The target was a TubC N-terminal docking domain-containing protein from Pseudomonadota, or possibly one domain of it, and the starting design was a minibinder of 74 residues.

Target: MKKMGFSITTAEGHFLTRCELKQEGQGIYLDTSFEKNVVKSVTVPKLKQLAEIKQKLEAAHPEVKLWAVELFKDQGKAFCRSATSDAPPWFKTQHERNGRLYSVQ

Starting design: MDEEIEELVERSDDERWKRIFRRIFENRNRRTLEFRVRFHFDGEVSTRRVTLRPEDGSREILRLLRAILELVRF

This is the structural model for those sequences.
């Protein structure tokens, strides 16, 4: 089992797969994508590196709640564990392994 | 703090990011900065606007730039 790092997920099980600054005409965008494809997830090595961006995204879009998760890979399959005090709600529908690791698919 | 961010930007290999960050950084105290946050949720797009004013924005702009650099560099 190999650690992939920390990432951000939604209640629907989408993961942050892109977070970049873009300039389109005169405007500057913080352009983000959330997808179910966990393999494309943006990851960071330390949980604290997500704190500011998670807060900024939630503040910009208050109808959306985000969770931080720790991602692992084993034989091409992805697993995760909550990195916040509460778990993403989609964990309820996933197979749990020892140590509260949940299958991602 | 400003010097740390400037050094991180200069070490980046992505000239597009360098140009964008320098533009934001150089203007952090001179004008209102408006940017949009675009969310693509599995094909659905939602856009939100964030406006930073010069006196409110210098610290918030620097925090945002640092947070983005930590994500983009990986």
């Amino acid at each position: 089992m190999k650690k992939m790092g920390f990432s951000i997920t939604t209640a629907e099980g989408h993961f942050l797969t892109r977070c970049e600054l873009k300039q389109e005409g005169q405007g500057i965008y913080l352009d983000t994508s959330f997808e179910k494809n966990v393999v494309k997830s943006v990851t960071v090595p330390k949980l604290k590196q997500l704190a500011e961006i998670k807060q900024k995204l939630e503040a910009a879009h208050p109808e959306v709640k985000l969770w931080a998760v720790e991602l692992f890979k084993d034989q091409g399959k992805a697993f995760c564990r909550s990195a916040t005090s509460d778990a993403p709600p989609w964990f309820k529908t996933q197979h749990e392994r020892n140590g509260r690791l949940y299958s991602v698919q | 703090m400003d010097e740390e961010i400037e050094e991180l930007v200069e070490r980046s290999d992505d000239e597009r990011w360098k140009r964008i960050f320098r533009r934001i950084f150089e203007n952090r105290n001179r004008r209102t900065l408006e940017f949009r946050v675009r969310f693509h949720f599995d094909g659905e797009v939602s856009t939100r606007r964030v406006t930073l004013r010069p006196e409110d924005g210098s610290r918030e702009i620097l925090r945002l730039l640092r947070a983005i650099l930590e994500l983009v560099r990986f």

All structures and outcomes here were computed rather than measured, so every effect on binding is a model's prediction.

The binder's first strand, F35 to F41, lay alongside the target's strand from I28 to F34, joined to it by backbone hydrogen bonds. The binder's second helix rested on the target around L21, and its third lay against the target helix bearing Q49, E52, I53 and K56. Each trial mutated the working design, the best binder so far, and was judged against it.

Trial 1 made F41E at the end of the binder's first strand, where the phenylalanine had packed on the target's F34 and V64. The modelled interface improved, and the mutation was kept. The glutamate still lay against the target's F34 but also hydrogen-bonded to its T10 and H14. These polar partners, which a phenyl ring cannot satisfy, probably outweighed the nearby negative charge of target E12.

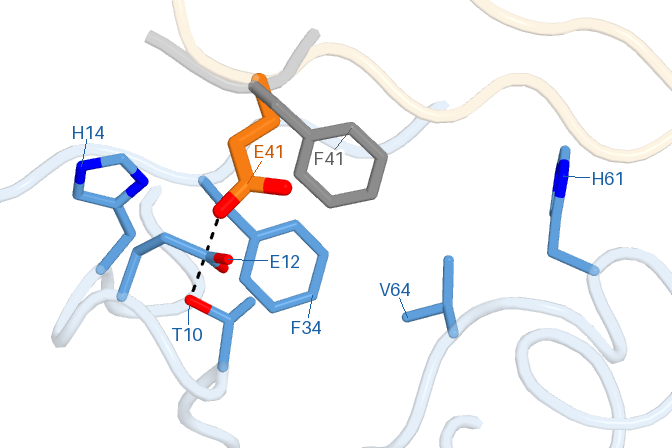
F41E among target T10, E12, H14 and F34, with the old side chain gray, the new one orange and target residues blue. These views use one predicted model apiece and draw its polar contacts as dashes; the discussion ignores those that don't recur across predictions.

In trial 2, R73Y replaced an arginine in the binder's tail that only grazed the target's K40, S41 and V42. The modelled interface deteriorated. The tyrosine found no lasting partner, but so little contact was lost that the cause remained unclear.

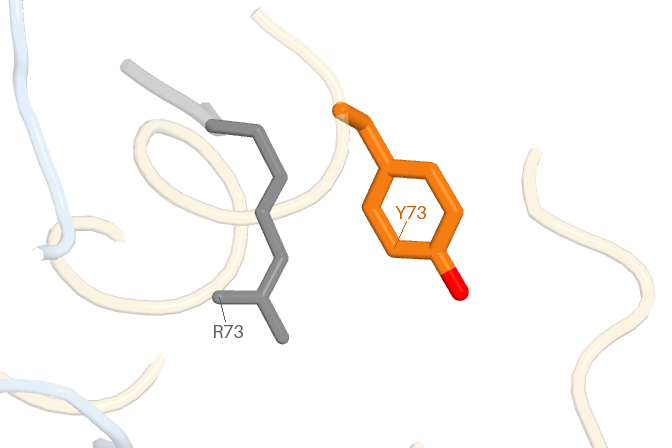
R73Y, with the old binder laid onto the new pose and no target residue near enough to draw.

Trial 3 combined R48E and F74Q. On the binder's second strand, R48 had packed on the target's A60 and H61 and formed a salt bridge with its E63. The binder's terminal F74 had nestled among target M4, S41, L71, F72, K73 and A78. A large deterioration of the modelled interface followed, with no reliable placement of the binder. A charge reversal beside an acid and the loss of an aromatic anchor were both plausible causes.

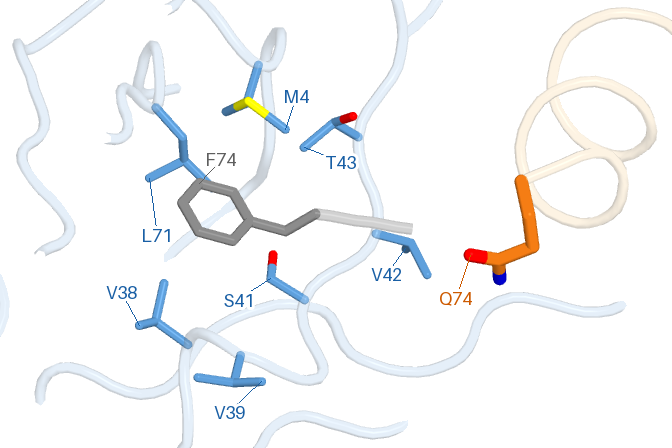
F74Q near target M4, S41 and L71, with the variant laid onto the earlier design's pose.

Trial 4 brought together R23N, V37I and L64F. The binder's R23, in the second helix, had hydrogen-bonded to target Q26; strand residue V37 had touched target L30, L57 and A60; and L64, in the third helix, had sat on target L30, E52, I53 and K56. This set made the modelled interface deteriorate. The short asparagine lost steady contact, the isoleucine left target L30 and L57, and the phenylalanine left target E52 and I53. The larger side chains may have fitted poorly, though no mutation could be singled out.

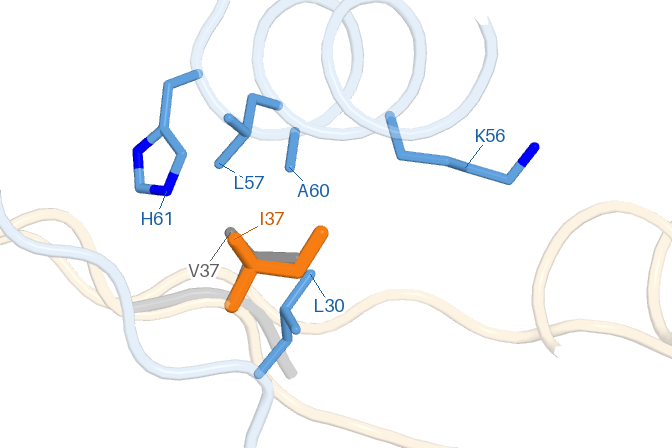
V37I beside target L30, K56, L57, A60 and H61.

Trial 5 paired I20F, at a second-helix residue resting on the target's L21 and K22, with E41P, at the glutamate bonded to its T10 and H14. The modelled interface deteriorated sharply. The phenylalanine kept the old contacts and added target Q23, whereas the proline merely brushed target E35. Proline seemed the likelier culprit, since it lacks the carboxylate and suits strands poorly.

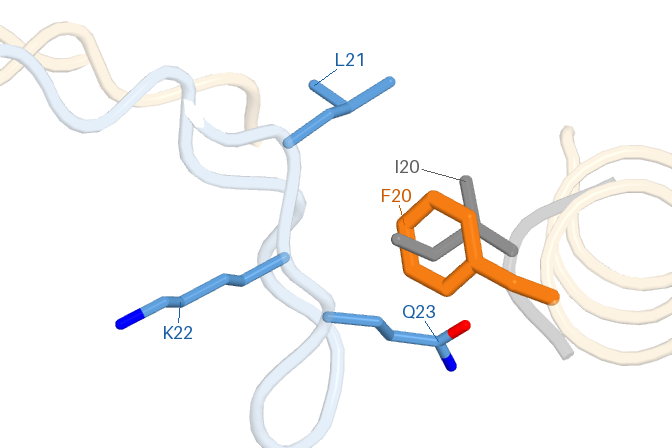
I20F next to target L21, K22 and Q23.

Trial 6 tried S46V and L65F. The binder's second-strand S46 had hydrogen-bonded to target H61, and its third-helix L65 had packed on target L21. The modelled interface was essentially unchanged, so the working design stayed. Valine replaced the hydrogen bond with packing on the same histidine, while phenylalanine hardly reached target L21. New contacts from the binder's E70 and L71 may have offset the losses.

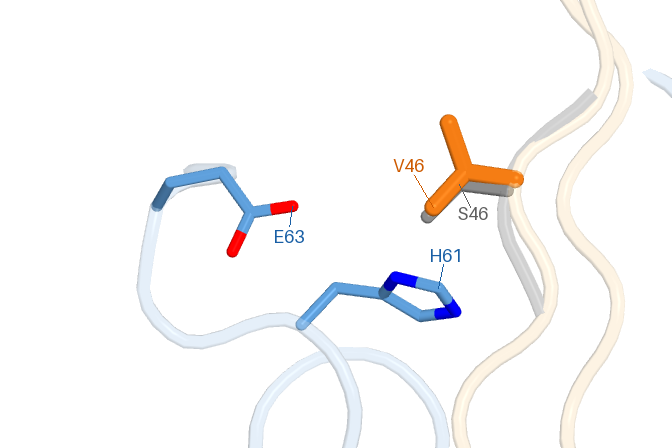
S46V with target H61 and E63.

In trial 7, L52K altered a binder loop residue with no consistent target contact. The modelled interface neither improved nor deteriorated appreciably, and the mutation was not kept. The lysine came near the like charge of target K56, and the pose shifted. The binder's W17 and I20 left target L21 while its I24 arrived there, apparently an even exchange.

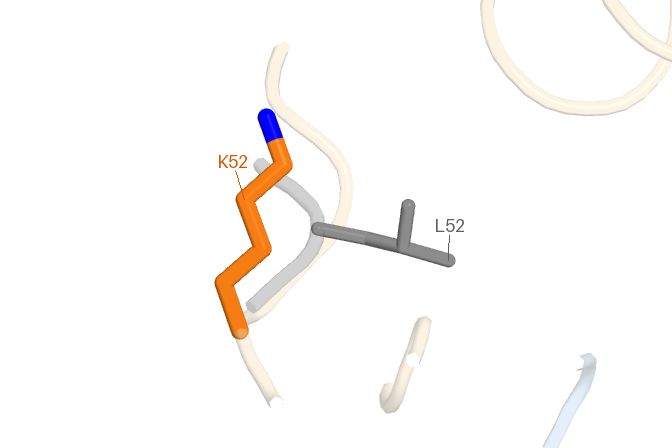
L52K, with the old binder laid onto the new pose and no target residue within drawing range.

Trial 8 made E70P at the end of the binder's third helix, where the glutamate had hydrogen-bonded to the target's Q49. The result was a deterioration of the modelled interface. Proline only skimmed target T43 and Q49. The lost bond may have been responsible, as may proline's tendency to distort a helix.

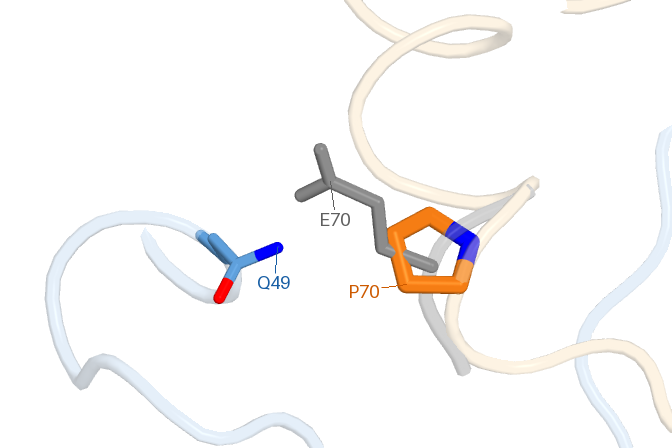
E70P beside target Q49.

Trial 9 changed the same helix with R63E, A67I and E70R. These positions had supplied a salt bridge to target E52, packing on target I53 and the hydrogen bond to target Q49, respectively. The modelled interface deteriorated severely, leaving no dependable pose. An acid facing target E52 could have been repelled, and isoleucine could have crowded a space that suited alanine, but the effects were not separated.

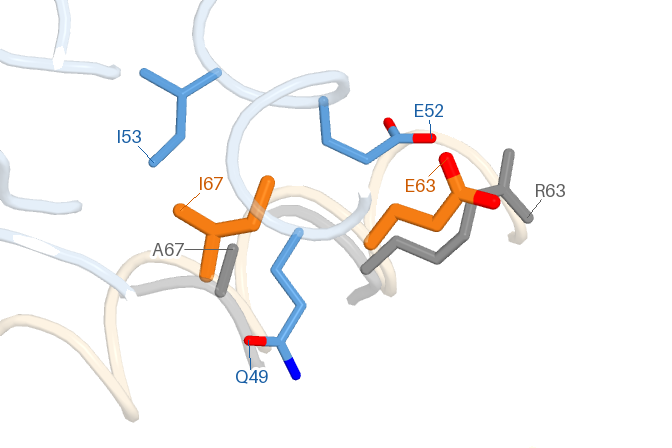
A67I and R63E near target Q49, E52 and I53, with the variant laid onto the earlier design's pose.

Trial 10 combined E41W with I61A. The binder's E41 had bonded to target T10 and H14, while its third-helix I61 had lightly touched target L21 and I28. Here the modelled interface deteriorated greatly, and the binder could not be placed with confidence. Tryptophan may have been too bulky and unable to replace the glutamate's bonds, although shrinking the isoleucine could also have loosened the binder's own core.

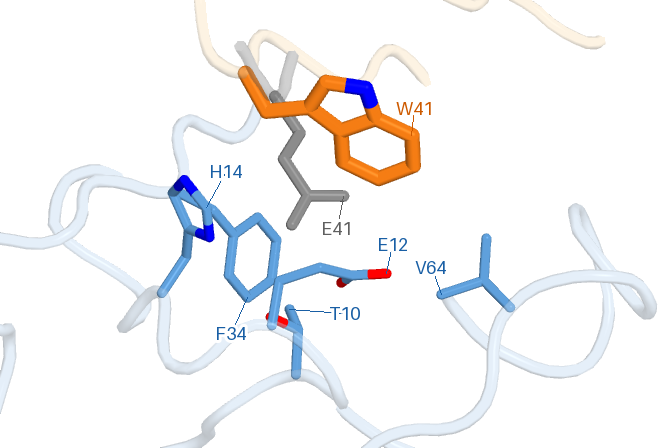
E41W with target T10, E12, H14, F34 and V64.

Trial 11 introduced D42G and R48K. The binder's loop residue D42 had made only glancing contact with target H14 and F34, and its R48 had lain on target A60 and H61 while pairing with target E63. With both mutations the modelled interface improved, and they entered the working design. Lysine kept the packing and the positive charge, though not the salt bridge, and glycine just grazed target F34. The contacts did not explain the gain; glycine may have eased the turn between the binder's strands.

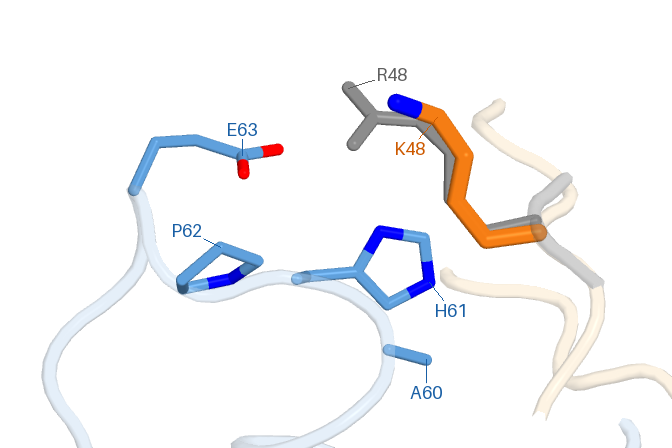
R48K alongside target A60, H61, P62 and E63.

Trial 12 tested R38Y, K48E and E70R. In the binder's first strand, R38 had formed salt bridges with target E24 and D31. Its K48 had packed on target A60 and H61, and its E70 had bonded to target Q49. The modelled interface deteriorated. The tyrosine preserved the backbone pairing without the salt bridges, the new glutamate still packed as lysine had, and the new arginine touched target Q49 without bonding to it. The lost polar interactions probably contributed, in unknown shares.

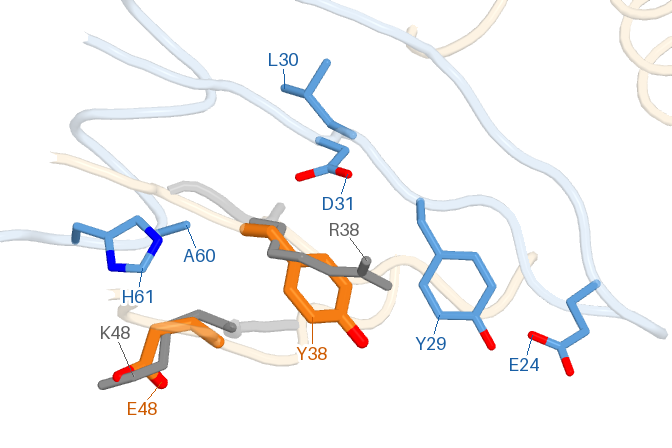
R38Y and K48E with target E24, Y29, D31, A60 and H61.

In trial 13, H40R accompanied E70I. The binder's H40 had hydrogen-bonded to target D31 and paired through its backbone with target T32 and F34, while its E70 had bonded to target Q49. Together they caused the modelled interface to deteriorate. The arginine kept the backbone bonds and formed a salt bridge with target D31, but approached the positive target R18. The isoleucine could only pack on target Q49. Either the repulsion or the missing bond could have cost more than the salt bridge returned.

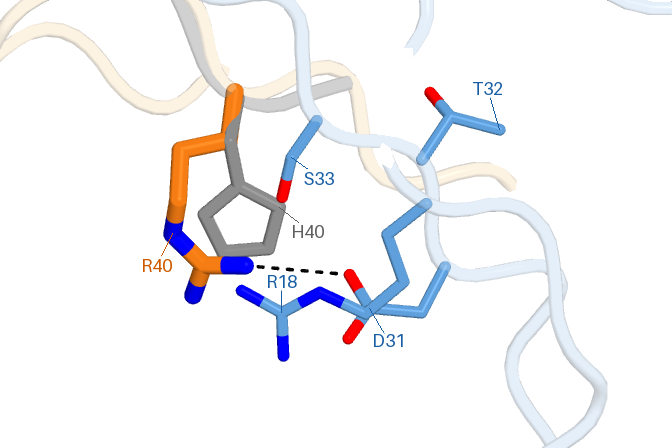
H40R among target R18, D31, T32 and S33.

Trial 14 made K48L alone, replacing the binder lysine that lay on target A60 and H61. The deterioration of the modelled interface was large, and no trustworthy pose emerged. A positive charge near target E63 may have mattered, since both designs with glutamate here also fared poorly. One of those still held a pose, however, so charge alone did not account for the size of this loss.

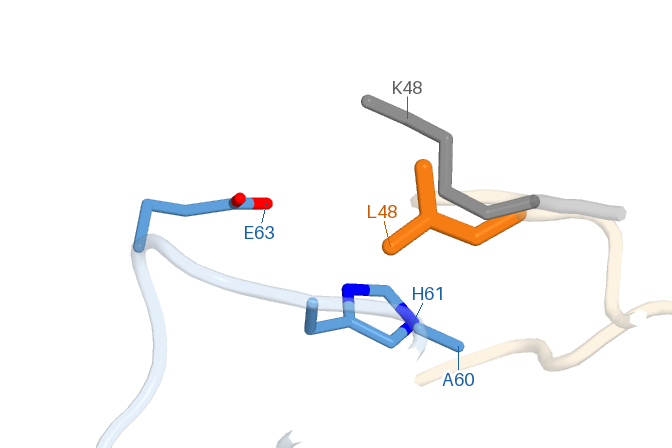
K48L with target A60, H61 and E63.

Trial 15 combined L33M, E60Y and L71H. The binder's loop residue L33 had brushed target Q26 and I28, its third-helix E60 had formed a salt bridge with target K56, and its tail residue L71 had packed on target C19, V42 and V44. The modelled interface deteriorated with these changes. Methionine made no stable contact, tyrosine touched target K56 without a charge to pair with it, and histidine lay on target V44 and Q49. The broken salt bridge was one possible cause, and a polar ring on a nonpolar patch another.

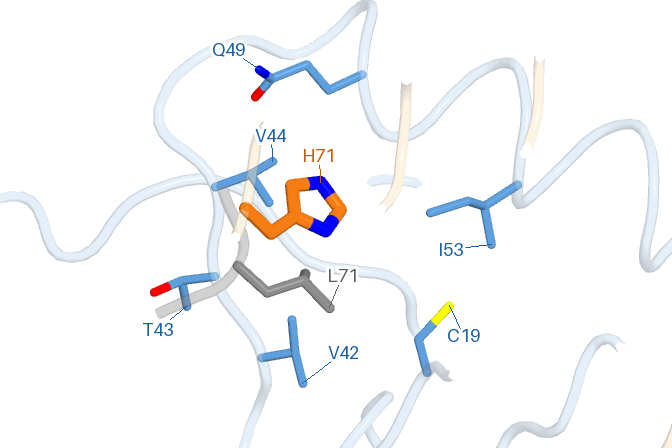
Binder L71H near target C19, V42, V44 and Q49.

Trial 16 placed R63Y and L64D in the binder's third helix. The arginine had paired with target E52, and the leucine had packed on target E52, I53 and K56. The modelled interface deteriorated heavily, and the binder's position became uncertain. Removing the salt bridge while forcing an acid into a packed site beside target E52 probably disrupted the meeting of the helices.

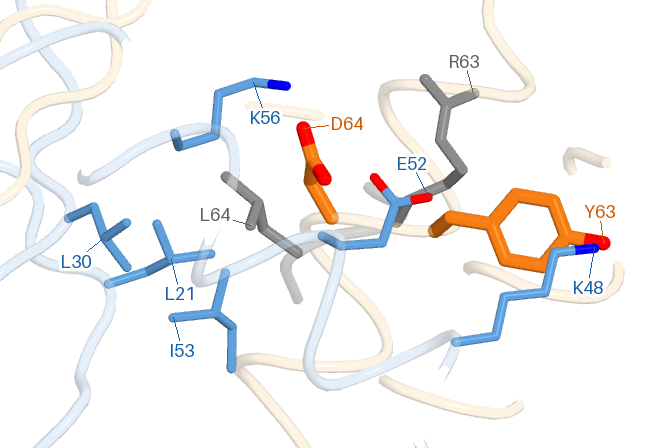
L64D and R63Y near target E52, I53 and K56, with the variant laid onto the earlier design's pose.

Trial 17 made R36F, L71A and V72R. The binder's first-strand R36 had packed on and hydrogen-bonded to target Y29, its L71 had touched target C19, V42 and V44, and its V72 had made a backbone bond with target T43. The modelled interface improved, and all three were carried forward. Phenylalanine packed on target G27 and Y29 with the strand pairing intact, alanine barely reached the target, and arginine retained the backbone bond. An aromatic ring may have suited the surface at target Y29, but no variant isolated it. The leucine's packing, at least, was dispensable in this combination.

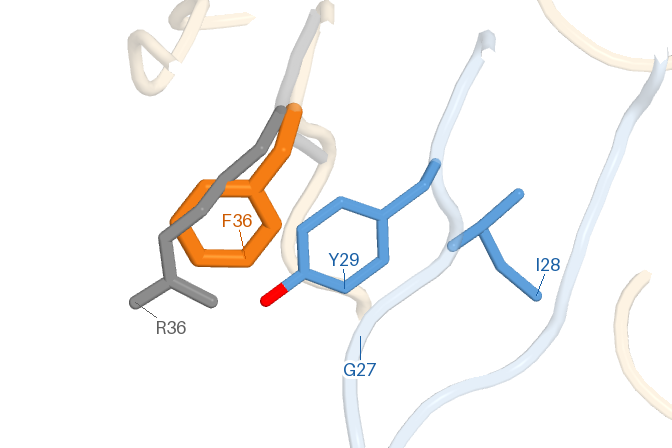
R36F beside target G27, I28 and Y29.

This was the best design overall, carrying R36F, F41E, D42G, R48K, L71A and V72R. Its interface was confidently predicted and greatly improved over the start.

Final design: MDEEIEELVERSDDERWKRIFRRIFENRNRRTLEFFVRFHEGGEVSTKRVTLRPEDGSREILRLLRAILEARRF

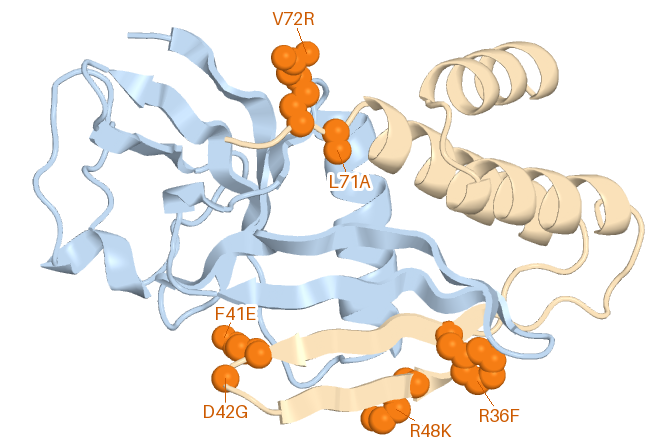
The final complex, with the target pale blue, the binder pale orange and side chains that differ from the start as orange spheres.

For this target, the predictions favored a binder strand paired with target I28 to F34, with glutamate at binder position 41 to bond to target T10 and H14. They favored lysine or arginine at binder position 48, over target A60 and H61, and glutamate at position 70, facing target Q49. These three positions had the most direct support, each having been mutated alone.

Less certainly, the predictions favored an aromatic at binder position 36 against target Y29, glycine at 42, and matched charges: binder R38 with target E24 and D31, binder E60 with target K56, and binder R63 with target E52. Nonpolar packing completed the modelled interface, with the binder's W17 and I20 on target L21, its V37 and L64 against the target helix around K56, and its F74 by target M4 and F72. The changes to avoid, by these predictions, were proline at binder positions 41 or 70, leucine at 48, tyrosine at 73 and, on the evidence of combined mutations, acids at 48, 63 or 64 and extra bulk at 37, 64 or 67.